An aspartate flanked by leucines sits on a helix near the start of the target chain, placing a negative charge in the middle of a greasy patch. The target is a pyridoxamine 5'-phosphate oxidase family protein from Streptacidiphilus, possibly just one domain of it, and the binder is a 116-residue nanobody. Structures and outcomes here all come from computation, and nothing has been measured in a lab.

Target sequence: MTTLPAQHLDRADALDLLATARTGRVIYTVAAMPAVWPSFFQVAPDGGVLLRTPAGSEPARAVGGTLVAFEADRLDDDGGGWCVTLLGRAVVSAGDGATGAVEIHILPEAVHGRLFPALADG

Starting nanobody: QVQLVESGGGLVQPGGRLRLSCAASGFESPPVLFQWYRQSPGTERELVAAIFLPGDFTDYGDSVKGRFTISRDNAKTTVYLEMNSLKPEDTATYYCSAAKNLRSYWGRGTQVTVSS

Modelled complex:
């Protein structure tokens, strides 16, 4: 096995990478089971994640006041790339009433970035 | 002050090659991302190539893949775009862009013209 270990990025570089992505996924818990919700998002001025979801959606009902994760990544066909995971409490607030959506703000309480080298030949 | 300065543009015949440079200054530490965009009059800017400085991962627009190569120097202050097999459709103003501290920075552009 010649796979190289992933490199970790400092918080500032991880947030900069996160801001280069357009989509990611919220990772949360429903009924003691992990759940995943994909979404477009933006990075807020505080370094947290802002996203919108329909007001009746599972994450709109499940995540408020809880600790959740958000993940975005870029991976090449050979496995190389990066990922960023942001962990923090989620605040759900009313969005634009015309769209029937709520806004979810995930606070940047922990931010981890990793680099993945390309998969090496055997 | 942060500055991005593009150079290396010019007039070239179809099938020719050019090398663009983007000199970055004023950053306290290297940006995480450099990009080349291009724009022809009356169109929106189009992503040409990107390099992510951590890990040197690259990406390319479909229309230039296989013909253009993005790279950088060891000091991470200059980014290059090697353009081969140039076509008239590649005629545009080419802009360098960098991302750092949740901000985007842009150069003023350099003109590339591909014509007979």
């Amino acid at each position: 096995m010649t796979t190289l270990p992933a490199q970790h990025l400092d918080r500032a570089d991880a947030l900069d990478l996160l801001a280069t992505a357009r989509t990611g996924r919220v990772i949360y818990t429903v009924a003691a089971m992990p759940a995943v919700w994909p979404s477009f998002f933006q990075v807020a001025p505080d370094g947290g994640v802002l996203l919108r979801t329909p007001a009746g959606s599972e994450p709109a009902r499940a995540v408020g006041g809880t600790l959740v994760a958000f993940e975005a990544d870029r991976l090449d066909d050979d496995g190389g790339g990066w990922c960023v995971t942001l962990l923090g409490r989620a605040v759900v607030s009313a969005g634009d009433g015309a769209t029937g959506a709520v806004e979810i703000h995930i606070l940047p309480e922990a931010v981890h970035g990793r680099l993945f080298p390309a998969l090496a030949d055997g | 002050q942060v500055q991005l300065v593009e150079s290396g543009g010019g007039l070239v015949q179809p099938g020719g090659r050019l090398r663009l440079s983007c000199a970055a200054s004023g950053f306290e530490s290297p940006p995480v991302l450099f990009q080349w965009y291009r724009q022809s009059p009356g169109t929106e800017r189009e992503l040409v190539a990107a390099i992510f400085l951590p890990g040197d991962f690259t990406d390319y627009g479909d229309s230039v893949k296989g013909r253009f190569t993005i790279s950088r120097d060891n000091a991470k202050t200059t980014v290059y775009l090697e353009m081969n097999s140039l076509k008239p459709e590649d005629t545009a103003t080419y802009y360098c862009s960098a991302a750092k501290n949740l901000r985007s920075y842009w150069g003023r552009g350099t003109q590339v013209t591909v014509s007979s």

Residues are numbered sequentially along each chain, without an antibody numbering scheme. The aspartate is the target's D16, and it forms hydrogen bonds with the backbone of N101 and L102 in the nanobody's CDR3. CDR1 lies against the same helix, while CDR2 reaches the strands bearing the target's R74, G81 and L115. Mutations are always in the nanobody, and the residues they contact belong to the target. Each mutant is made from and compared with the current lead, initially the starting design.

The first mutant is D59W/K100D. D59 in CDR2 only grazes R74, while K100 in CDR3 forms a salt bridge with D13. Predicted binding is far weaker, and the model finds no reliable pose. An aspartate at 100 would swap attraction to D13 for repulsion, though the bulky tryptophan could also be responsible.

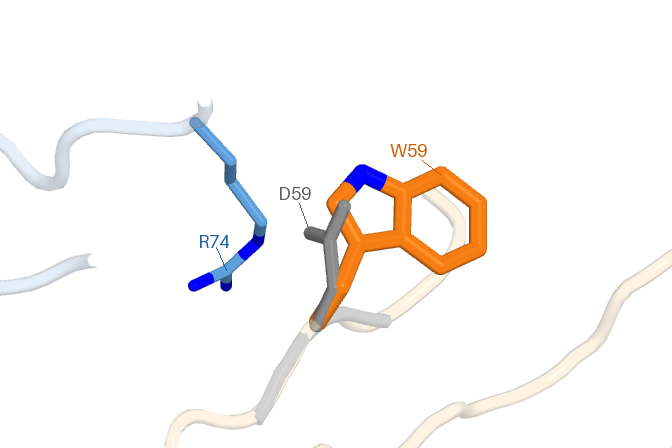
D59W laid onto the lead's pose near R74, with the old side chain gray, the new one orange and target residues blue, as in all close-ups. Each close-up shows one of several predicted models, with close polar atoms joined by dashes; a bond that most other predictions lack is treated as absent in the text.

D59P/L102F changes the same lightly engaged aspartate together with CDR3's L102, which rests on L15 and V43 and bonds to D16 through its backbone. The modelled interface deteriorates, and the placement becomes uncertain. Proline may strain the backbone, or phenylalanine may crowd the leucine's site.

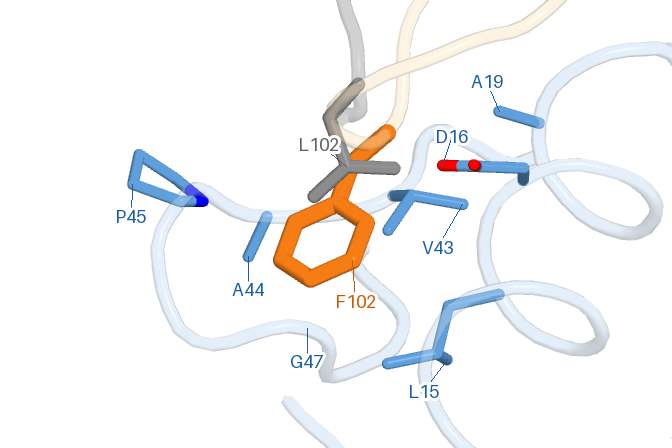
L102F among the target's L15, D16, A19 and V43.

In V32Y/F52M, CDR1's V32 lies against D13, D16 and L17, and CDR2's F52 against L17, T20 and R74. This mutant is much less likely to bind, by the model, and has no trustworthy pose. Putting a large ring in place of a small valine while removing the ring at 52 may disrupt the fit against the helix.

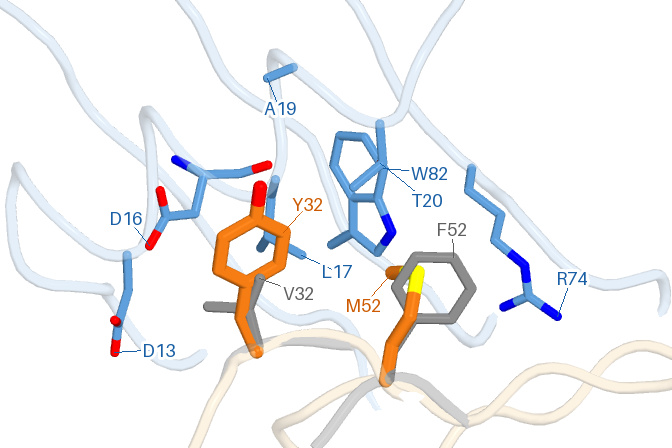
V32Y/F52M laid onto the lead's pose beside D13, D16, L17, T20 and R74.

V32K/F57Y gives that valine a different replacement and adds a hydroxyl to CDR2's F57, which lies over G80 and G81. Predicted binding is stronger, and this mutant becomes the current lead. K32 packs against D13 and forms a salt bridge with it, while Y57 covers G81 and W82. The surroundings shift too: F52 leaves T20 and R74 and gains L9, D13 and L115, and the nanobody's P54 loosens from L115. A positive charge plausibly suits the acidic helix, but the gain belongs to the pair of mutations.

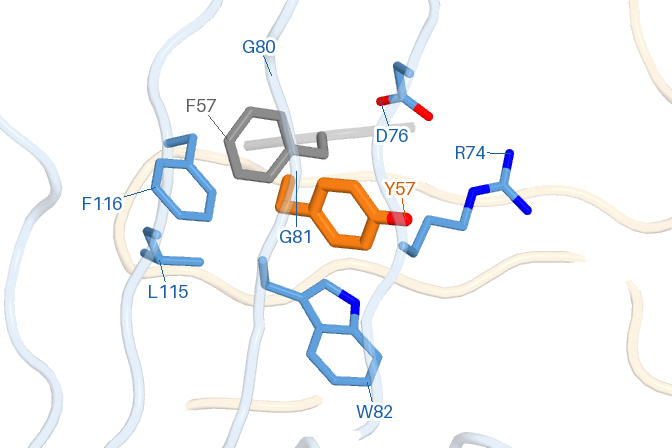
F57Y near the target's D76, G80, G81, W82 and L115.

G55L adds a side chain to a CDR2 glycine that only brushes Q7 and L115. The mutation is predicted to impair binding. The leucine does pack against both residues, so the contacts do not explain the loss. Perhaps the loop needs a backbone shape that glycine adopts more easily.

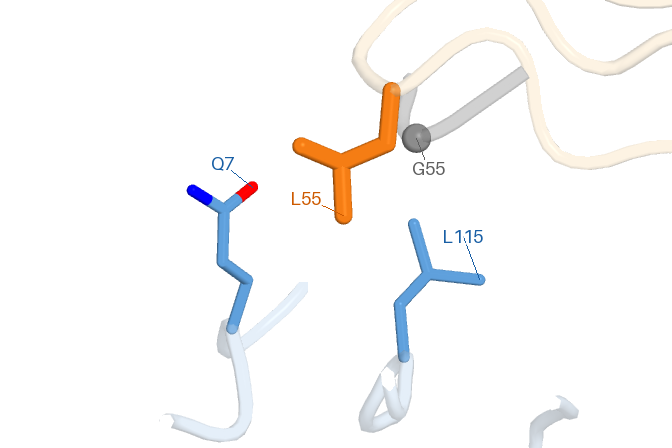
G55L beside the target's Q7 and L115.

F52A/L102F trims the ring that now sits among L9, D13, L17 and L115, and enlarges the leucine resting on L15 and V43. The modelled interface deteriorates sharply, leaving no dependable pose. Alanine would probably leave a hollow in a largely hydrophobic patch, although its effect cannot be separated from that of F102.

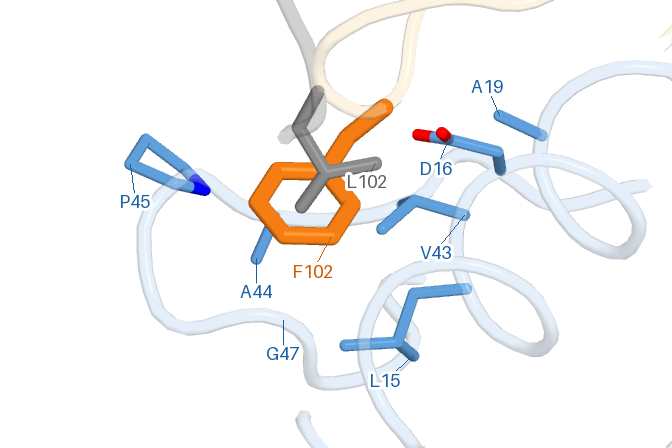
L102F with the target's L15, D16, V43 and P45.

D59N/K100Q replaces charged side chains with neutral amides. In the current lead, D59 forms a salt bridge with R74, while K100 has left D13 and only skims D16. The pair is predicted to improve binding and is carried forward. N59 packs against R74, Q100 remains at the fringe of D16, and the nanobody's Y57 gains a hydrogen bond to D76. The salt bridge is evidently dispensable here. Removing a negative charge near D76 may help the tyrosine settle, but neither mutation is tested alone.

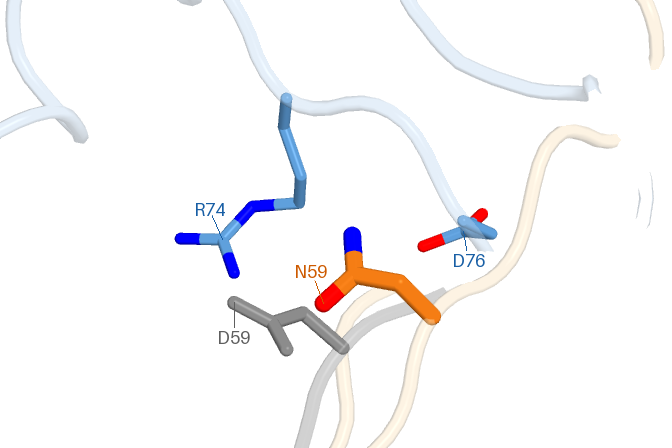
D59N beside the target's R74 and D76.

Y57W/Q100D alters that tyrosine, which bonds to D76 and lies on G81, W82 and L115, along with the glutamine at the edge of D16. Predicted binding is much weaker, and the nanobody cannot be placed with confidence. Tryptophan is larger and lacks the hydroxyl, while aspartate again brings negative charge toward an acidic helix. Either could account for the loss.

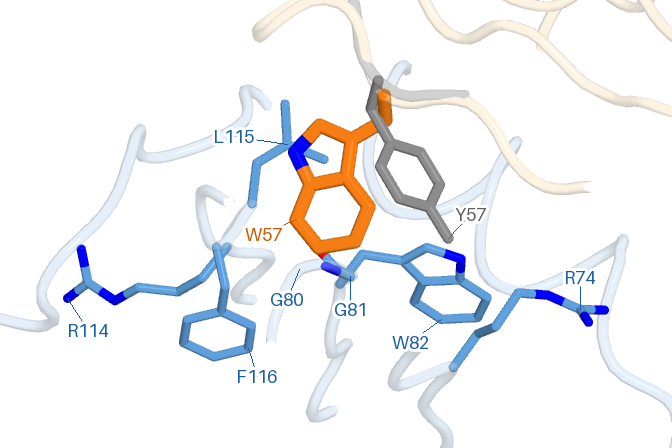
Y57W laid onto the lead's pose near R74, G81, W82 and L115.

F52Y/Q100K adds a hydroxyl to the ring packed against L9, D13, L17 and L115, and returns the peripheral position 100 to lysine. By the model, binding becomes far less likely, with no convincing pose. Earlier leads tolerated K100, so suspicion falls on the tyrosine, whose hydroxyl may be costly to bury among leucines. The pairing leaves this unproven.

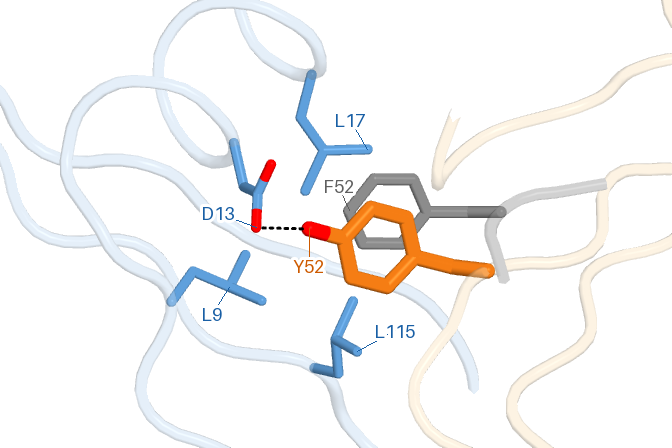
F52Y among the target's L9, D13, L17 and L115.

Y57F/N59V removes the hydroxyl that bonds to D76 and replaces the amide lying against R74 with a hydrophobic branch. The modelled interface deteriorates badly, and no reliable arrangement emerges. Both side chains lose their ability to form hydrogen bonds, which probably suits this charged corner of the target poorly.

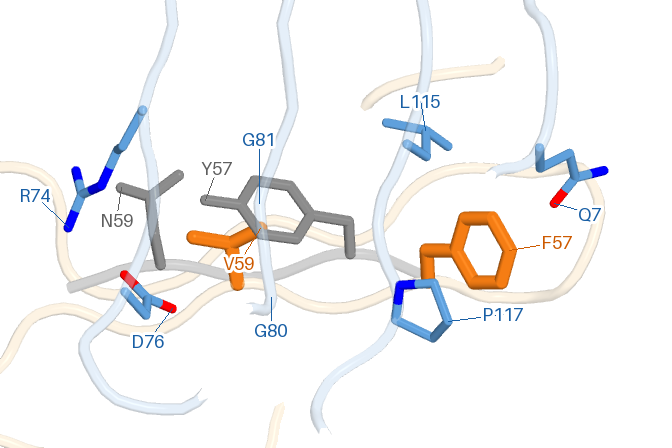
Y57F/N59V near the target's R74, D76, G81 and L115.

L102F now appears by itself, replacing the leucine that packs on L15 and V43 and holds D16 through its backbone. It is predicted to impair binding severely, and the pose is no longer trustworthy. This isolates phenylalanine as harmful in the current lead and suggests that it contributed to the earlier losses. A broad, rigid ring may not fit without pushing the backbone away from D16.

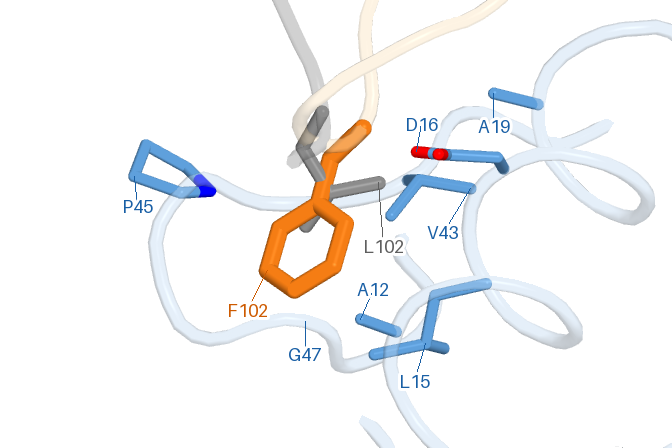
L102F surrounded by the target's A12, L15, D16, A19 and V43.

P54V/Y57R changes two CDR2 residues. P54 makes only glancing contact with Q7, L9, D13 and L115, whereas Y57 bonds to D76 and covers G81, W82 and L115. Predicted binding is far weaker, without a credible pose. Arginine could in principle pair with D76, but it gives up the aromatic ring, and losing the proline may also loosen the loop.

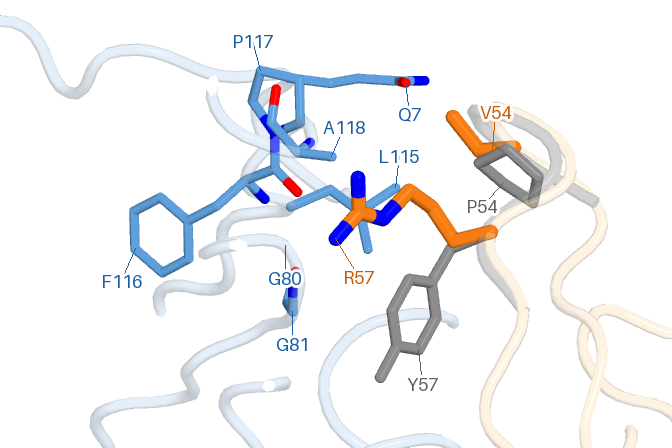
P54V/Y57R laid onto the lead's pose near Q7, G80, G81 and L115.

In G55Q/L102V, the glycine being replaced now makes a backbone hydrogen bond to Q7, and the leucine still bonds to D16 and rests on L15 and V43. The mutant is much less likely to bind, by the model, which cannot place it reliably. As with G55L, a side chain at 55 may disturb the loop, and valine may also underfill the leucine's site.

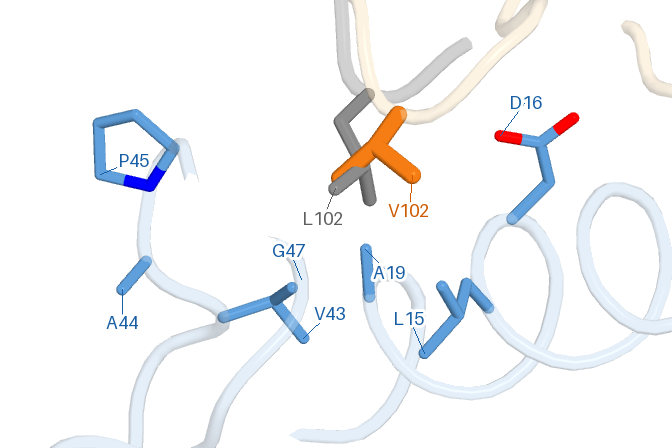
L102V beside the target's L15, D16, A19 and V43.

N59E/L102F puts an acid in place of the asparagine against R74 and again a ring in place of the leucine on L15 and V43. The modelled interface deteriorates greatly and yields no dependable pose. L102F alone already causes a large loss, so this says little about glutamate at 59.

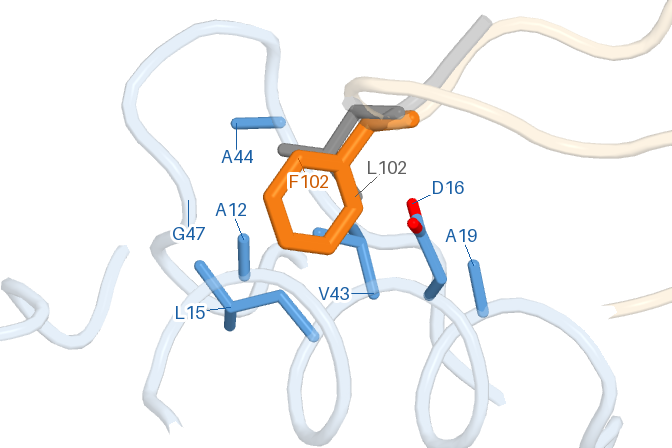
L102F laid onto the lead's pose near L15, D16, A19 and V43.

L102V alone shortens the side chain that meets L15 and V43. Predicted binding is weaker. Valine keeps both contacts and the backbone bond to D16, and the nanobody's A99 now packs against D16, so no missing contact explains the drop. The shorter branch probably fills the site less well. The loss is milder than with G55Q/L102V, suggesting that the glutamine added harm there.

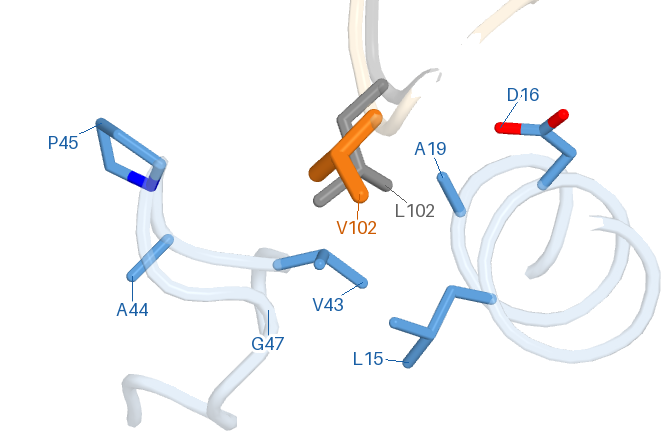
L102V with the target's L15, D16, V43 and P45.

L33T replaces a CDR1 leucine that lies against D16 and L17 in the current lead. This single mutation is predicted to impair binding greatly, and the model settles on no clear pose. Threonine is shorter and more polar, so it likely fails to cover the hydrophobic side chain of L17.

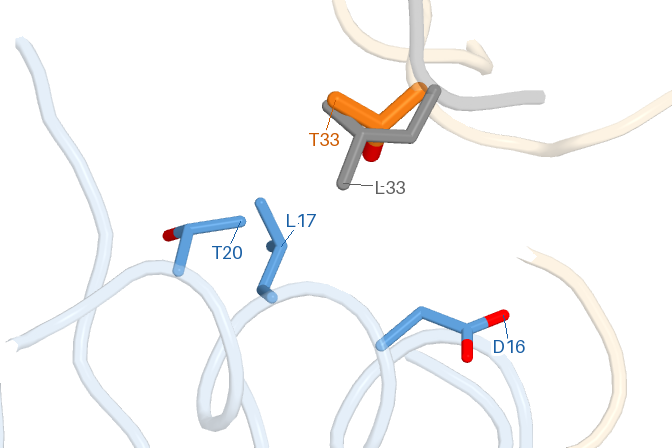
L33T laid onto the lead's pose beside D16, L17 and T20.

A99V enlarges a CDR3 alanine that barely reaches D16. Predicted binding is essentially unchanged, and the current lead stays. Valine does pack against D16, but the added surface seems too small to matter.

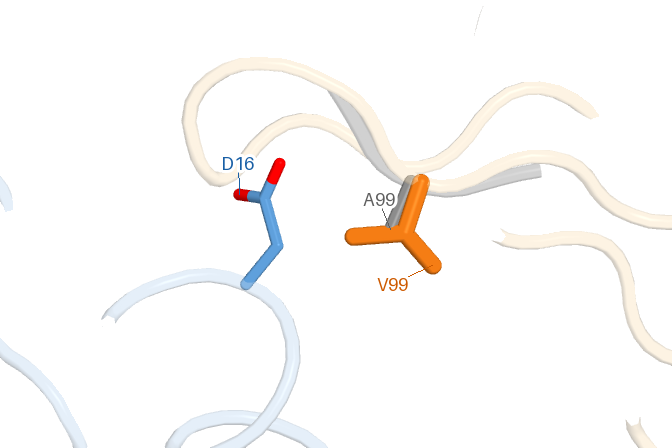
A99V beside the target's D16.

A99I puts a side chain one carbon larger than valine at the same position, where alanine only grazes D16. The modelled interface improves, and the mutation is kept. Isoleucine packs against D16 as valine does, so the contacts alone do not distinguish them. Its longer reach may fill the space beside the helix more completely.

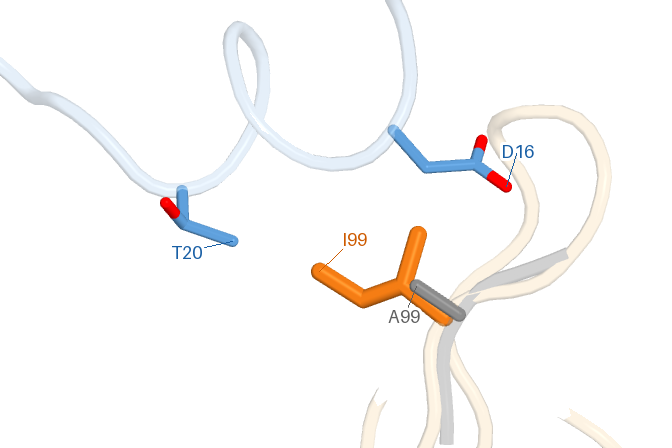
A99I beside the target's D16 and T20.

The best design overall is therefore V32K/F57Y/D59N/A99I/K100Q. Its predicted binding is far stronger than that of the starting nanobody, although confidence in the modelled interface is only moderate.

Final nanobody: QVQLVESGGGLVQPGGRLRLSCAASGFESPPKLFQWYRQSPGTERELVAAIFLPGDYTNYGDSVKGRFTISRDNAKTTVYLEMNSLKPEDTATYYCSAIQNLRSYWGRGTQVTVSS

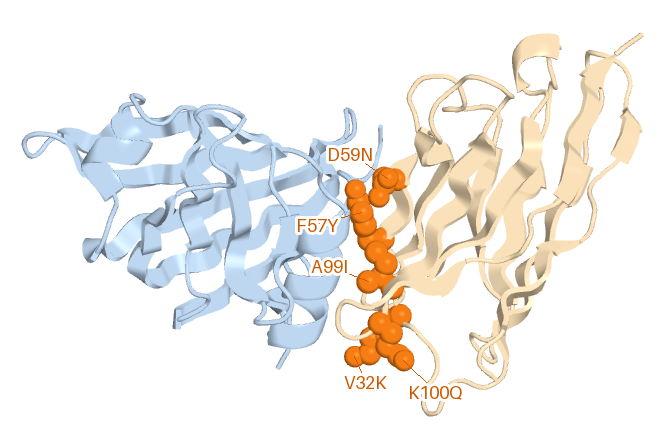
The whole final complex, with the target pale blue, the nanobody pale orange and the side chains that differ from the start as orange spheres.

Against the target's helix, the predictions favor hydrophobic side chains of closely matched size, with a positive charge facing D13. The nanobody's L33 covers D16 and L17, I99 packs against D16, and F52 sits among L9, D13, L17 and L115. L102 fits against L15 and V43 better than either valine or phenylalanine, while the backbone at 101 and 102 holds D16. K32 supplies the charge, though its benefit is seen only together with Y57.

Along the strands, the predictions favor polar, uncharged partners. The nanobody's Y57 lays its ring over G81, W82 and L115 and forms a hydrogen bond with D76. In the final design, both N59 and the backbone of framework residue Y60 form hydrogen bonds with R74.

The clearest things to avoid are resizing L102, putting a small polar residue at 33 and replacing the glycine at 55. Aspartate at 100 and departures from F52 or Y57 also accompany large predicted losses, but always alongside another mutation, so those warnings are less certain.